Side-chain swaps in a nanobody designed against an IS110 family transposase

An aspartate in a loop, offering both a negative charge and exposed backbone, marks this site on an IS110 family transposase from Snodgrassella communis. Two helices, another loop and short stretches of strand complete the surface. No measurement underlies this account; all structures and binding outcomes are computed predictions.

Target sequence, possibly a single domain: MTYVGIDVSKKTLDCCVLDADNEVYLKVQNSQGGYDELMSLLVLYDDVHVCLEATGSYWQSLVEFLAANDVRVSVENPAKIHYFAKASMLRMKSDKRDALLIADYCKAMVKRPRLLLWH

Starting nanobody sequence: QVQLVETGGGLVQAGGSLRLSCAASGSTISGYTMGWFRQAPGKEREFVATITSSGGSAYYADSVKGRFTISRDNGKNMVYLQMHSLKPEDTAIYYCAARRGYLSIRPSAYDYWGQGTQVTVSS

Folding the sequences together gives this model.
């Protein structure tokens, strides 16, 4: 599973693709042209899960586009991402990219192992 | 459980047109992303085109943009590849493929494959 964090602004999307330990960054317009450019990246991966936070209203067109293209998308509560950031990254705030934080949150929350009972 | 059969291949002169068909059986394709791939002798299988489960979006290899059109008819359980302005370089076996999920250019992303149909473009 490849996780994609998207930091949505009025005019732009800041994207981080997290594939194992590799990070790929892309910045595109928050418009149909930018969505097409994003899709050209996503088609390179077998399985993608896109995550973004429900901040403002600028994410709605992107979510409609992703859903129409059968992309798995999660719209997460900003407060959950905020508390995850505090728990994970107290000493590295100054270097933090918001798109990477969202991708890390998605990976941690989707890939959380089931409780394993010892035999 | 999804079986795919390609038809419509043949011999055509350069600049000509062909329409490939992919008939699905065993399950409806309405929940599947569909793709066309091709393989020339001695070469690896390469991406041609892919289309969303609804038919709302499509993605093409650069070498075929503007010349090929992928389409689907979910009611008839059919996928099509309309080919125009054919070139000798388009000569290959063409494969229909199906997967769950979004569009992909990677053959490894597709779970079901047809046996292929030969397209030969003469100069």
């Amino acid at each position: 599973m490849t996780y994609v964090g998207i930091d949505v602004s009025k005019k732009t999307l800041d994207c981080c693709v997290l594939d194992a330990d590799n990070e790929v960054y892309l910045k595109v317009q928050n418009s149909q042209g930018g969505y097409d450019e994003l899709m050209s990246l996503l088609v390179l991966y077998d399985d993608v899960h896109v995550c973004l936070e429900a901040t403002g209203s600028y994410w709605q067109s992107l979510v409609e586009f992703l859903a129409a293209n059968d992309v798995r998308v999660s719209v997460e509560n900003p407060a959950k991402i905020h508390y995850f950031a505090k728990a994970s990254m107290l000493r590295m705030k100054s270097d933090k990219r918001d798109a990477l934080l969202i991708a890390d949150y998605c990976k941690a929350m989707v890939k959380r192992p089931r409780l394993l009972l010892w035999h | 459980q999804v079986q795919l059969v390609e038809t419509g291949g043949g011999l055509v002169q350069a600049g000509g047109s062909l329409r490939l068909s992919c008939a699905a059986s065993g399950s409806t394709i309405s929940g599947y992303t569909m793709g066309w791939f091709r393989q020339a002798p001695g070469k690896e299988r390469e991406f041609v085109a892919t289309i969303t489960s609804s038919g709302g979006s499509a993605y093409y290899a650069d070498s075929v943009k503007g010349r090929f059109t992928i389409s689907r008819d979910n009611g008839k359980n059919m996928v099509y590849l309309q080919m125009h302005s054919l070139k000798p370089e388009d000569t290959a076996i063409y494969y229909c493929a199906a997967r769950r999920g979004y569009l992909s250019i990677r053959p490894s992303a597709y779970d079901y494959w047809g046996q292929g149909t030969q397209v030969t473009v003469s100069s």

Numbering is sequential along each chain and follows no antibody scheme. The binder's CDR2 initially meets target Ser40, Val43, Asn69 and Asp70, while CDR3 lies along target Leu42 to Val48 and reaches Asp70 and Val71. Each candidate is made from the running best and compared with it, and every swap is in the binder.

The first candidate, Y102G, removes a CDR3 tyrosine that lies against target Leu42, Asp47, Val48 and Val71 and hydrogen-bonds to the backbone of Leu42, Tyr45 and Asp70. Should Y102G be adopted, the target is predicted to be held far more tightly. Glycine keeps only the backbone-to-backbone bond with target Asp70. Lost contacts cannot explain a gain, but the ring may be too bulky for the loop to settle comfortably. The swap is carried forward.

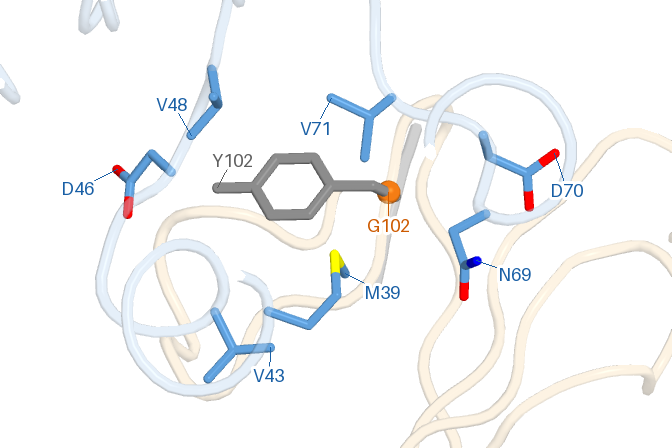
Y102G near target Val48, Asp70 and Val71, with the old side chain in gray, the new in orange and target residues in blue. The close-ups each come from a single predicted structure, whose polar contacts are dashed; only those that persist from model to model count as bonds in the text.

A109S adds a hydroxyl to a CDR3 alanine resting against target Asp46. By the modelling, A109S is a loss for binding. Serine touches the same residue without gaining a hydrogen bond, so the cost may come from confining an unpartnered polar group. Alanine stays.

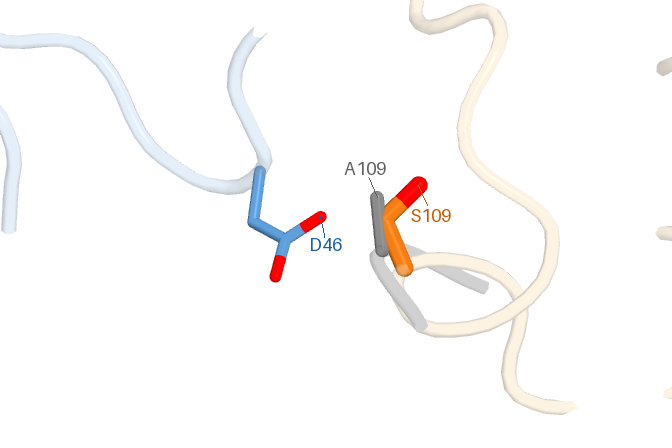
A109S beside target Asp46.

S57Y replaces a CDR2 serine that hydrogen-bonds to target Asn69. Between the running best and the S57Y variant, the better predicted binder is the variant. Tyrosine spreads across target Met39, Phe65 and Asn69 and hydrogen-bonds to Asp36. Its ring probably covers a nonpolar patch between the helices that serine cannot reach. This becomes the running best.

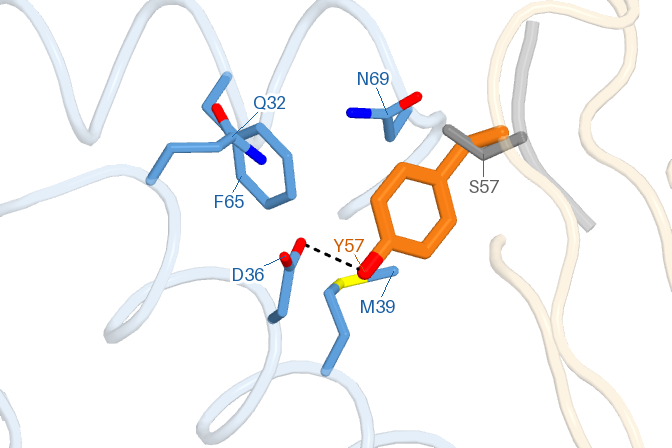
S57Y with target Asp36, Met39, Phe65 and Asn69.

R106Y+S108H+A109Y changes three CDR3 neighbours of target Asp46. Binder Arg106 forms a salt bridge with it and lies along target Leu44 and Tyr45, while binder Ser108 hydrogen-bonds to it and Ala109 rests against it. Were the binder to take on these swaps, the predicted result would be a large loss of binding. Binder Tyr106 reaches only target Leu44, the histidine finds no lasting partner, and binder Tyr109 stays against Asp46. Binder Arg99 trades its bond to the Asp46 backbone for a salt bridge. The rings may crowd this corner, though none can be blamed alone, and the set is dropped.

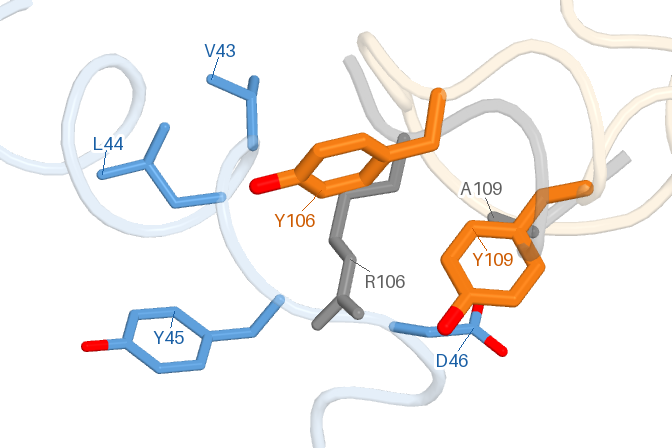
R106Y and A109Y along target Leu44, Tyr45 and Asp46.

T52N+G101F+G102N involves both loops. Binder Thr52 rests against target Asn69, binder Gly101 only grazes target Asp70, and binder Gly102 bonds to the Asp70 backbone. What this combination does to predicted binding is strengthen it. Binder Asn52 adds hydrogen bonds to target Asn69 and the Ala68 backbone, and binder Phe101 leans on target Arg72. Binder Asn102 keeps the Asp70 bond, contacts target Val48 and Val71, and bonds to the backbone of Asp46 and Val48. Compact amides plausibly suit this exposed backbone, but the credit cannot be divided. All three swaps are kept.

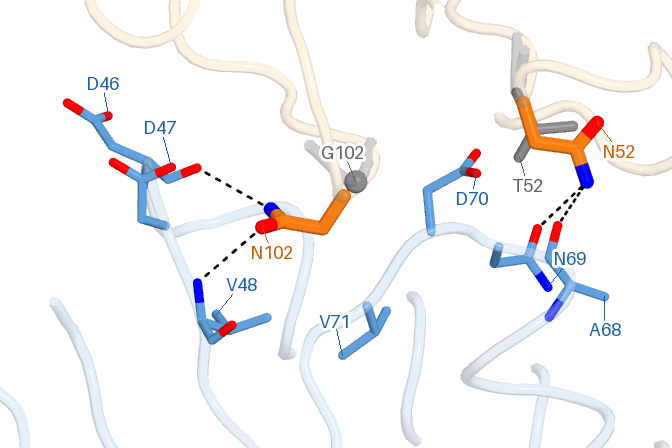
G102N and T52N with target Asp46, Val48, Ala68, Asn69 and Asp70.

S108R lengthens the binder serine that hydrogen-bonds to target Asp46. Predicted affinity with S108R is roughly retained from the running best. Arginine lies against Asp46 and forms a salt bridge, which may add little because binder Arg106 already pairs with that charge. Serine remains.

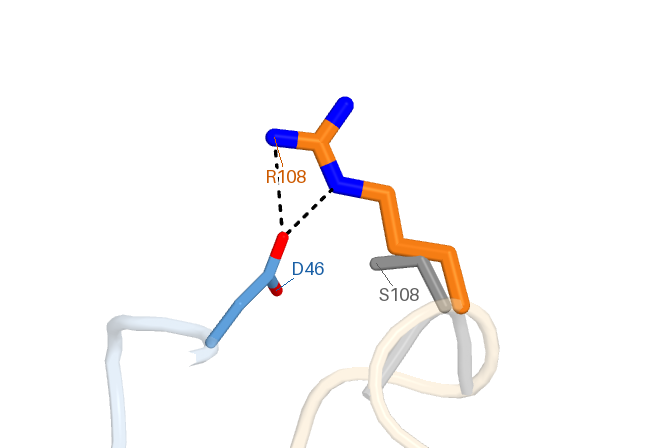
S108R beside target Asp46.

R99N+I105W+S108L alters CDR3 at three points. Binder Arg99 pairs with target Asp47 and bonds to the Asp46 backbone, binder Ile105 covers target Val43 and Leu44 and shares a backbone bond with Val43, and binder Ser108 bonds to Asp46. With these swaps, the target is expected to be held far more weakly. The model cannot place the binder reliably, so new contacts are unknown. Lost charge pairing and the bulk of tryptophan are both possible causes. The candidate is discarded.

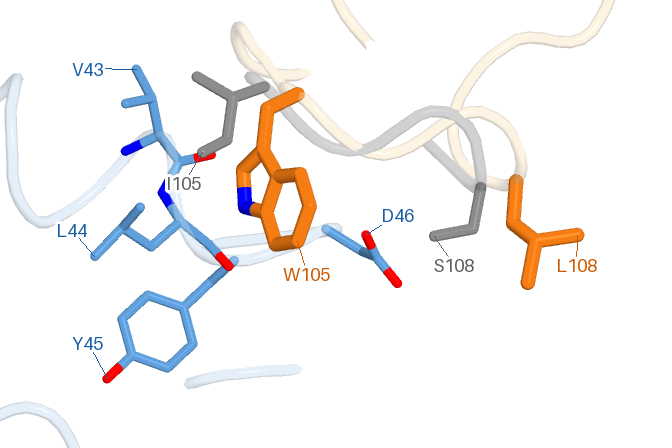
I105W and S108L near target Val43, Leu44 and Asp46.

S104P+R106L+S108K replaces binder Ser104, which hydrogen-bonds to the backbone of target Val43 and Tyr45, together with binder Arg106 and Ser108, both partners of target Asp46. On the computed evidence, this is a large loss for binding. Proline and leucine only brush the target, lysine makes no persistent contact, and binder Asn102 loses its bonds to target Asp46 and Val48. Proline cannot donate hydrogen bonds and may unsettle the loop, although its share is not isolated. None of the swaps is kept.

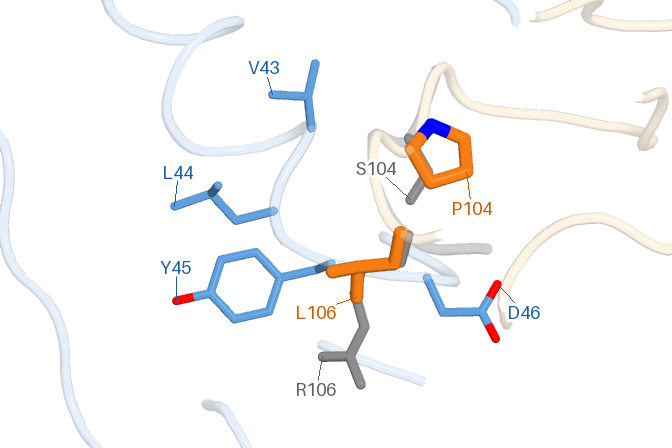
R106L and S104P along target Val43 to Asp46.

T33R changes a CDR1 threonine at the very edge of contact with target Asp70. Of the running best and the T33R variant, the better predicted binder is by far the running best. Arginine gains a salt bridge with target Asp70 and a bond to the Asn69 backbone. However, binder Asn52 loses its bond to Asn69, binder Ser53 its backbone bond to Asp70, and binder Tyr59 its contact with target Ser40. The long side chain seems to dislodge CDR2, and threonine stays.

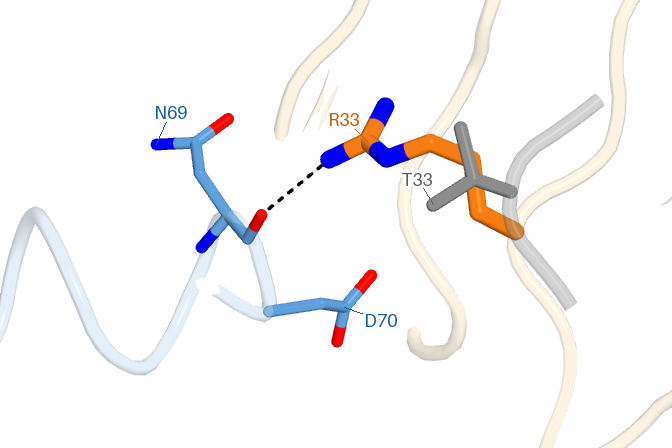
T33R beside target Asn69 and Asp70.

S104K changes only the binder serine that bonds to the backbone of target Val43 and Tyr45. Were the binder to take on S104K, a large loss of binding would be expected. No dependable bound arrangement emerges. Although acidic target residues are nearby, a small hydroxyl probably fits against this backbone where lysine cannot. Serine is retained.

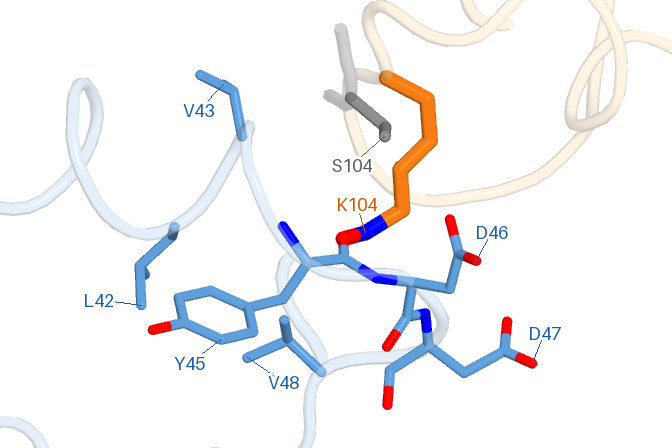
S104K near target Val43, Tyr45, Asp46 and Asp47.

F101A+S104R+A109V replaces that same serine, the binder phenylalanine against target Arg72 and the binder alanine against target Asp46. What these swaps do to predicted binding is weaken it severely. The modelled complex is too uncertain to yield contacts. Arginine at binder position 104 may share the problem of lysine, but the other swaps could contribute. The running best stands.

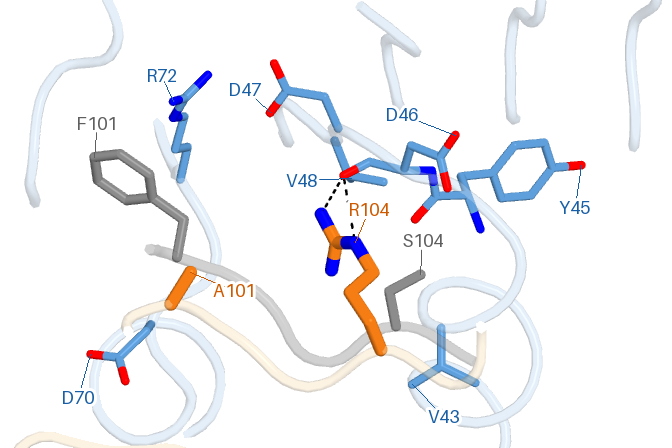
S104R and F101A near target Val43, Tyr45, Asp46 and Arg72.

N52H puts a ring in place of the CDR2 asparagine bonded to target Asn69 and the Ala68 backbone. Predicted affinity with N52H is greatly diminished versus the running best. The binder has no trustworthy placement. Histidine can form hydrogen bonds, but is perhaps too wide for a spot that accommodates threonine or asparagine. The swap is dropped.

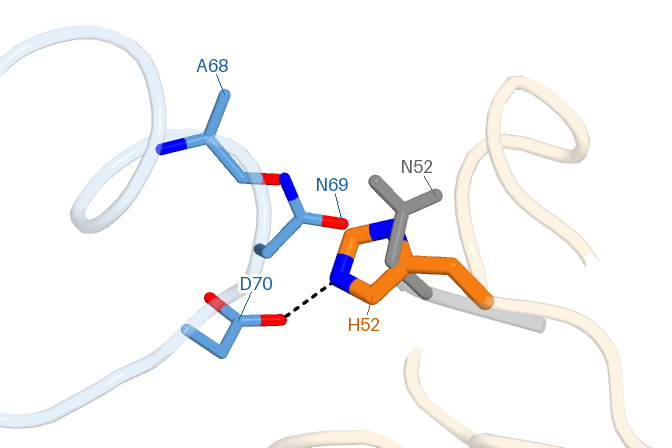
N52H beside target Ala68, Asn69 and Asp70.

F101S+N102R+R106S changes the binder's contact with target Arg72, its asparagine bonded to the backbone of target Asp46, Val48 and Asp70, and its arginine paired with Asp46. Should the set be adopted, the predicted hold on the target is far weaker. Neither serine keeps a stable contact. Binder Arg102 bonds to the backbone of target Leu42, Tyr45 and Asp46, but the bonds from binder Arg102's backbone and from binder Ser53 to target Asp70 are missing. The interface may have shifted to make room, and the set is not kept.

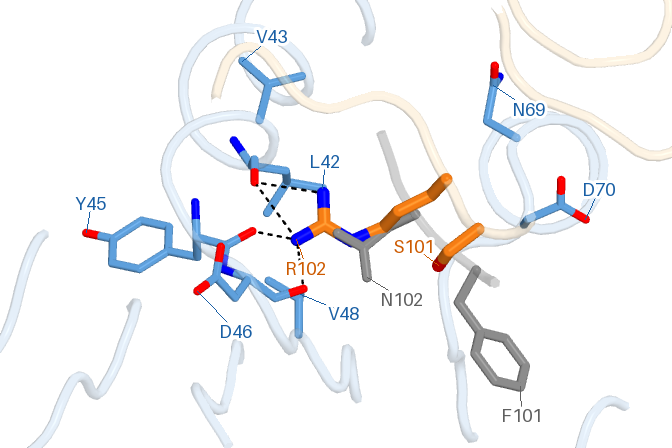
N102R and F101S with target Leu42, Tyr45, Asp46 and Asp70.

N52Y+L103M+I105V replaces binder residues that meet target Ala68 and Asn69, Met39, and Val43 and Leu44, respectively. The prediction makes this a heavy loss for binding. Valine preserves the contacts of isoleucine, and tyrosine keeps the bond to target Ala68 but not to Asn69. Methionine only skims the surface, and binder Tyr57 parts from target Met39. A ring at binder position 52 is again a suspect, without being isolated. These swaps are left behind.

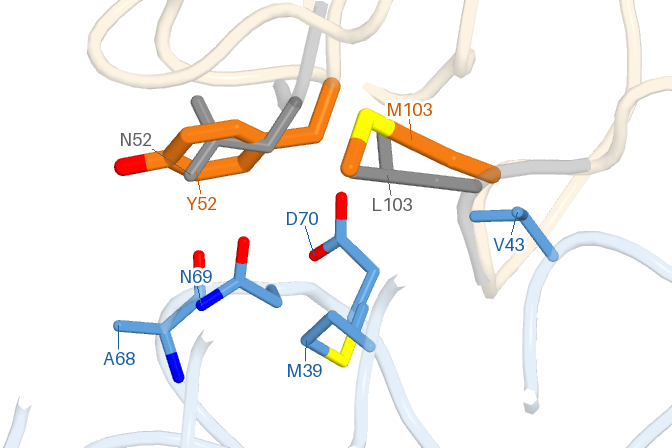
N52Y and L103M near target Met39, Ala68 and Asn69.

N52T+L103F+R106D returns the binder asparagine beside target Asn69 to threonine, enlarges the leucine against target Met39, and reverses the charge facing target Asp46. Of the two designs, the running best is predicted to bind much better. The variant cannot be positioned with confidence. Repulsion between the aspartates is plausible, as is crowding by phenylalanine. The candidate is set aside.

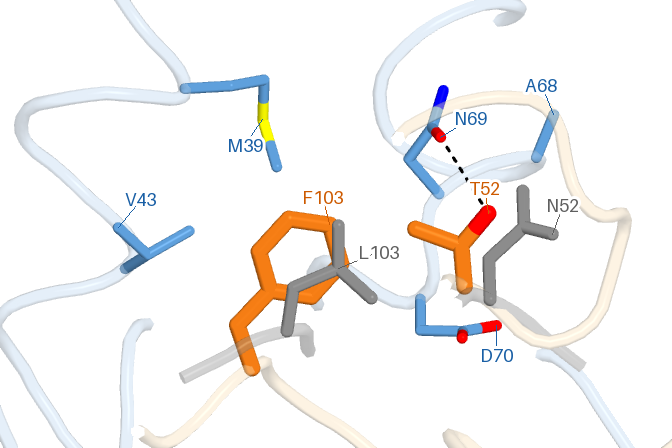
L103F and N52T near target Met39, Val43 and Asn69.

R106I removes the binder arginine that lies along target Leu44 and Tyr45 and pairs with Asp46. Were the binder to take on R106I, the predicted result would be little change in binding. Isoleucine keeps contact with Leu44 and Tyr45. Binder Ser108 loses its bond to target Asp46, while binder Arg99 switches from that residue's backbone to a salt bridge with it, which may compensate. Arginine stays, though its charge appears dispensable.

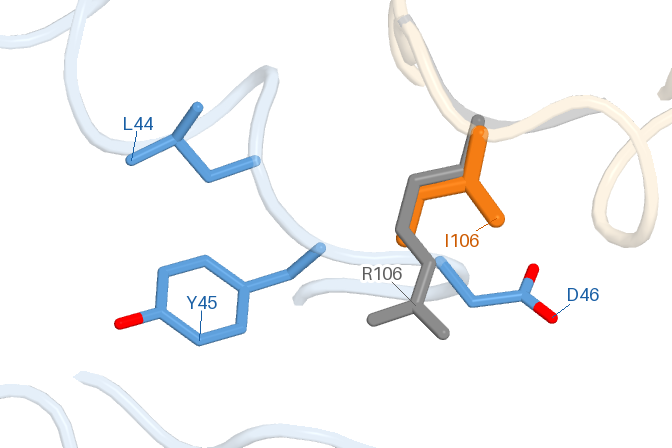
R106I along target Leu44, Tyr45 and Asp46.

Y59M replaces a CDR2 tyrosine lying over target Ser40 and Val43. What Y59M does to predicted binding is leave it about as it is. Methionine covers both residues and also reaches target Met39, suggesting that nonpolar coverage matters more here than the ring. Tyrosine is kept.

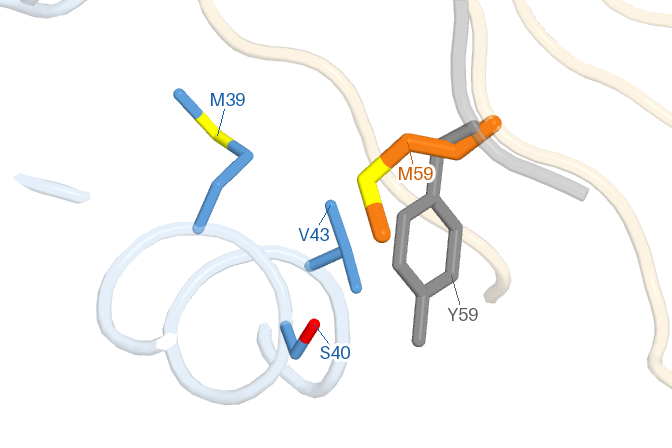
Y59M with target Met39, Ser40 and Val43.

N102R alone replaces the binder asparagine bonded to the backbone of target Asp46, Val48 and Asp70. Its computed affinity falls far below that of the running best. Arginine bonds instead to the backbone of target Leu42 and Tyr45, as the original tyrosine does. The backbone bond to target Asp70 disappears, as do the bonds from binder Ser53 to Asp70 and from binder Arg99 to the Asp46 backbone. Large side chains here apparently strain the surrounding fit, and asparagine remains.

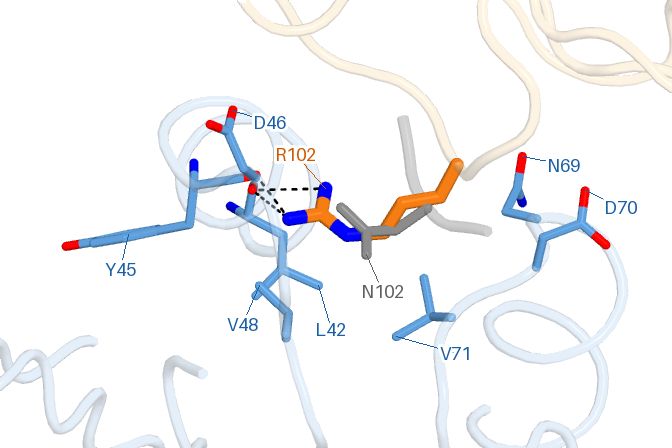
N102R among target Leu42, Tyr45, Val48, Asp70 and Val71.

The overall best design carries T52N+S57Y+G101F+Y102N relative to the start. It is predicted to bind far better, with a confidently modelled interface.

Final nanobody sequence: QVQLVETGGGLVQAGGSLRLSCAASGSTISGYTMGWFRQAPGKEREFVATINSSGGYAYYADSVKGRFTISRDNGKNMVYLQMHSLKPEDTAIYYCAARRFNLSIRPSAYDYWGQGTQVTVSS

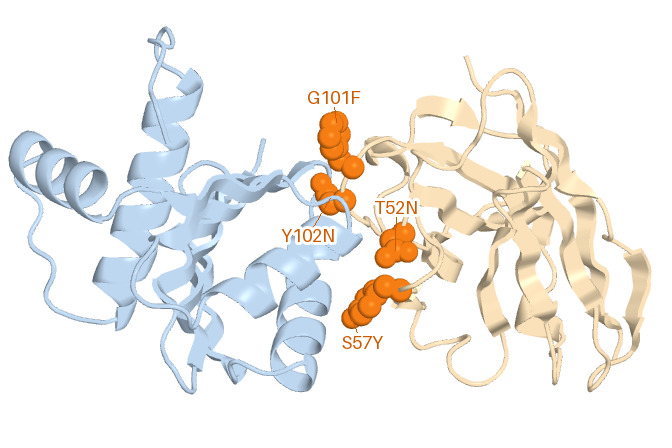
The whole final complex, with the target in pale blue, the binder in pale orange and side chains that differ from the start as orange spheres.

For this target, the predictions favor compact side chains wherever the binder meets exposed backbone: asparagine or glycine at binder position 102, serine at 104 and asparagine at 52. They favor tyrosine at 57, over target Met39 and Phe65, and alanine over serine at 109. The preferred design also keeps binder Ser53 on target Asp70, Arg99 on Asp47, Phe101 on Arg72, Leu103 on Met39 and Ile105 on Val43 and Leu44, although none of these is tested alone. There is latitude at binder positions 59 (tyrosine or methionine), 106 (arginine or isoleucine) and 108 (serine or arginine). The predictions disfavor rings at 52, bulk at 102, and long basic side chains at 33 or 104. Despite the site's acidity, added positive charge brings no predicted gain, and preserving the existing hydrogen bonds appears to matter more.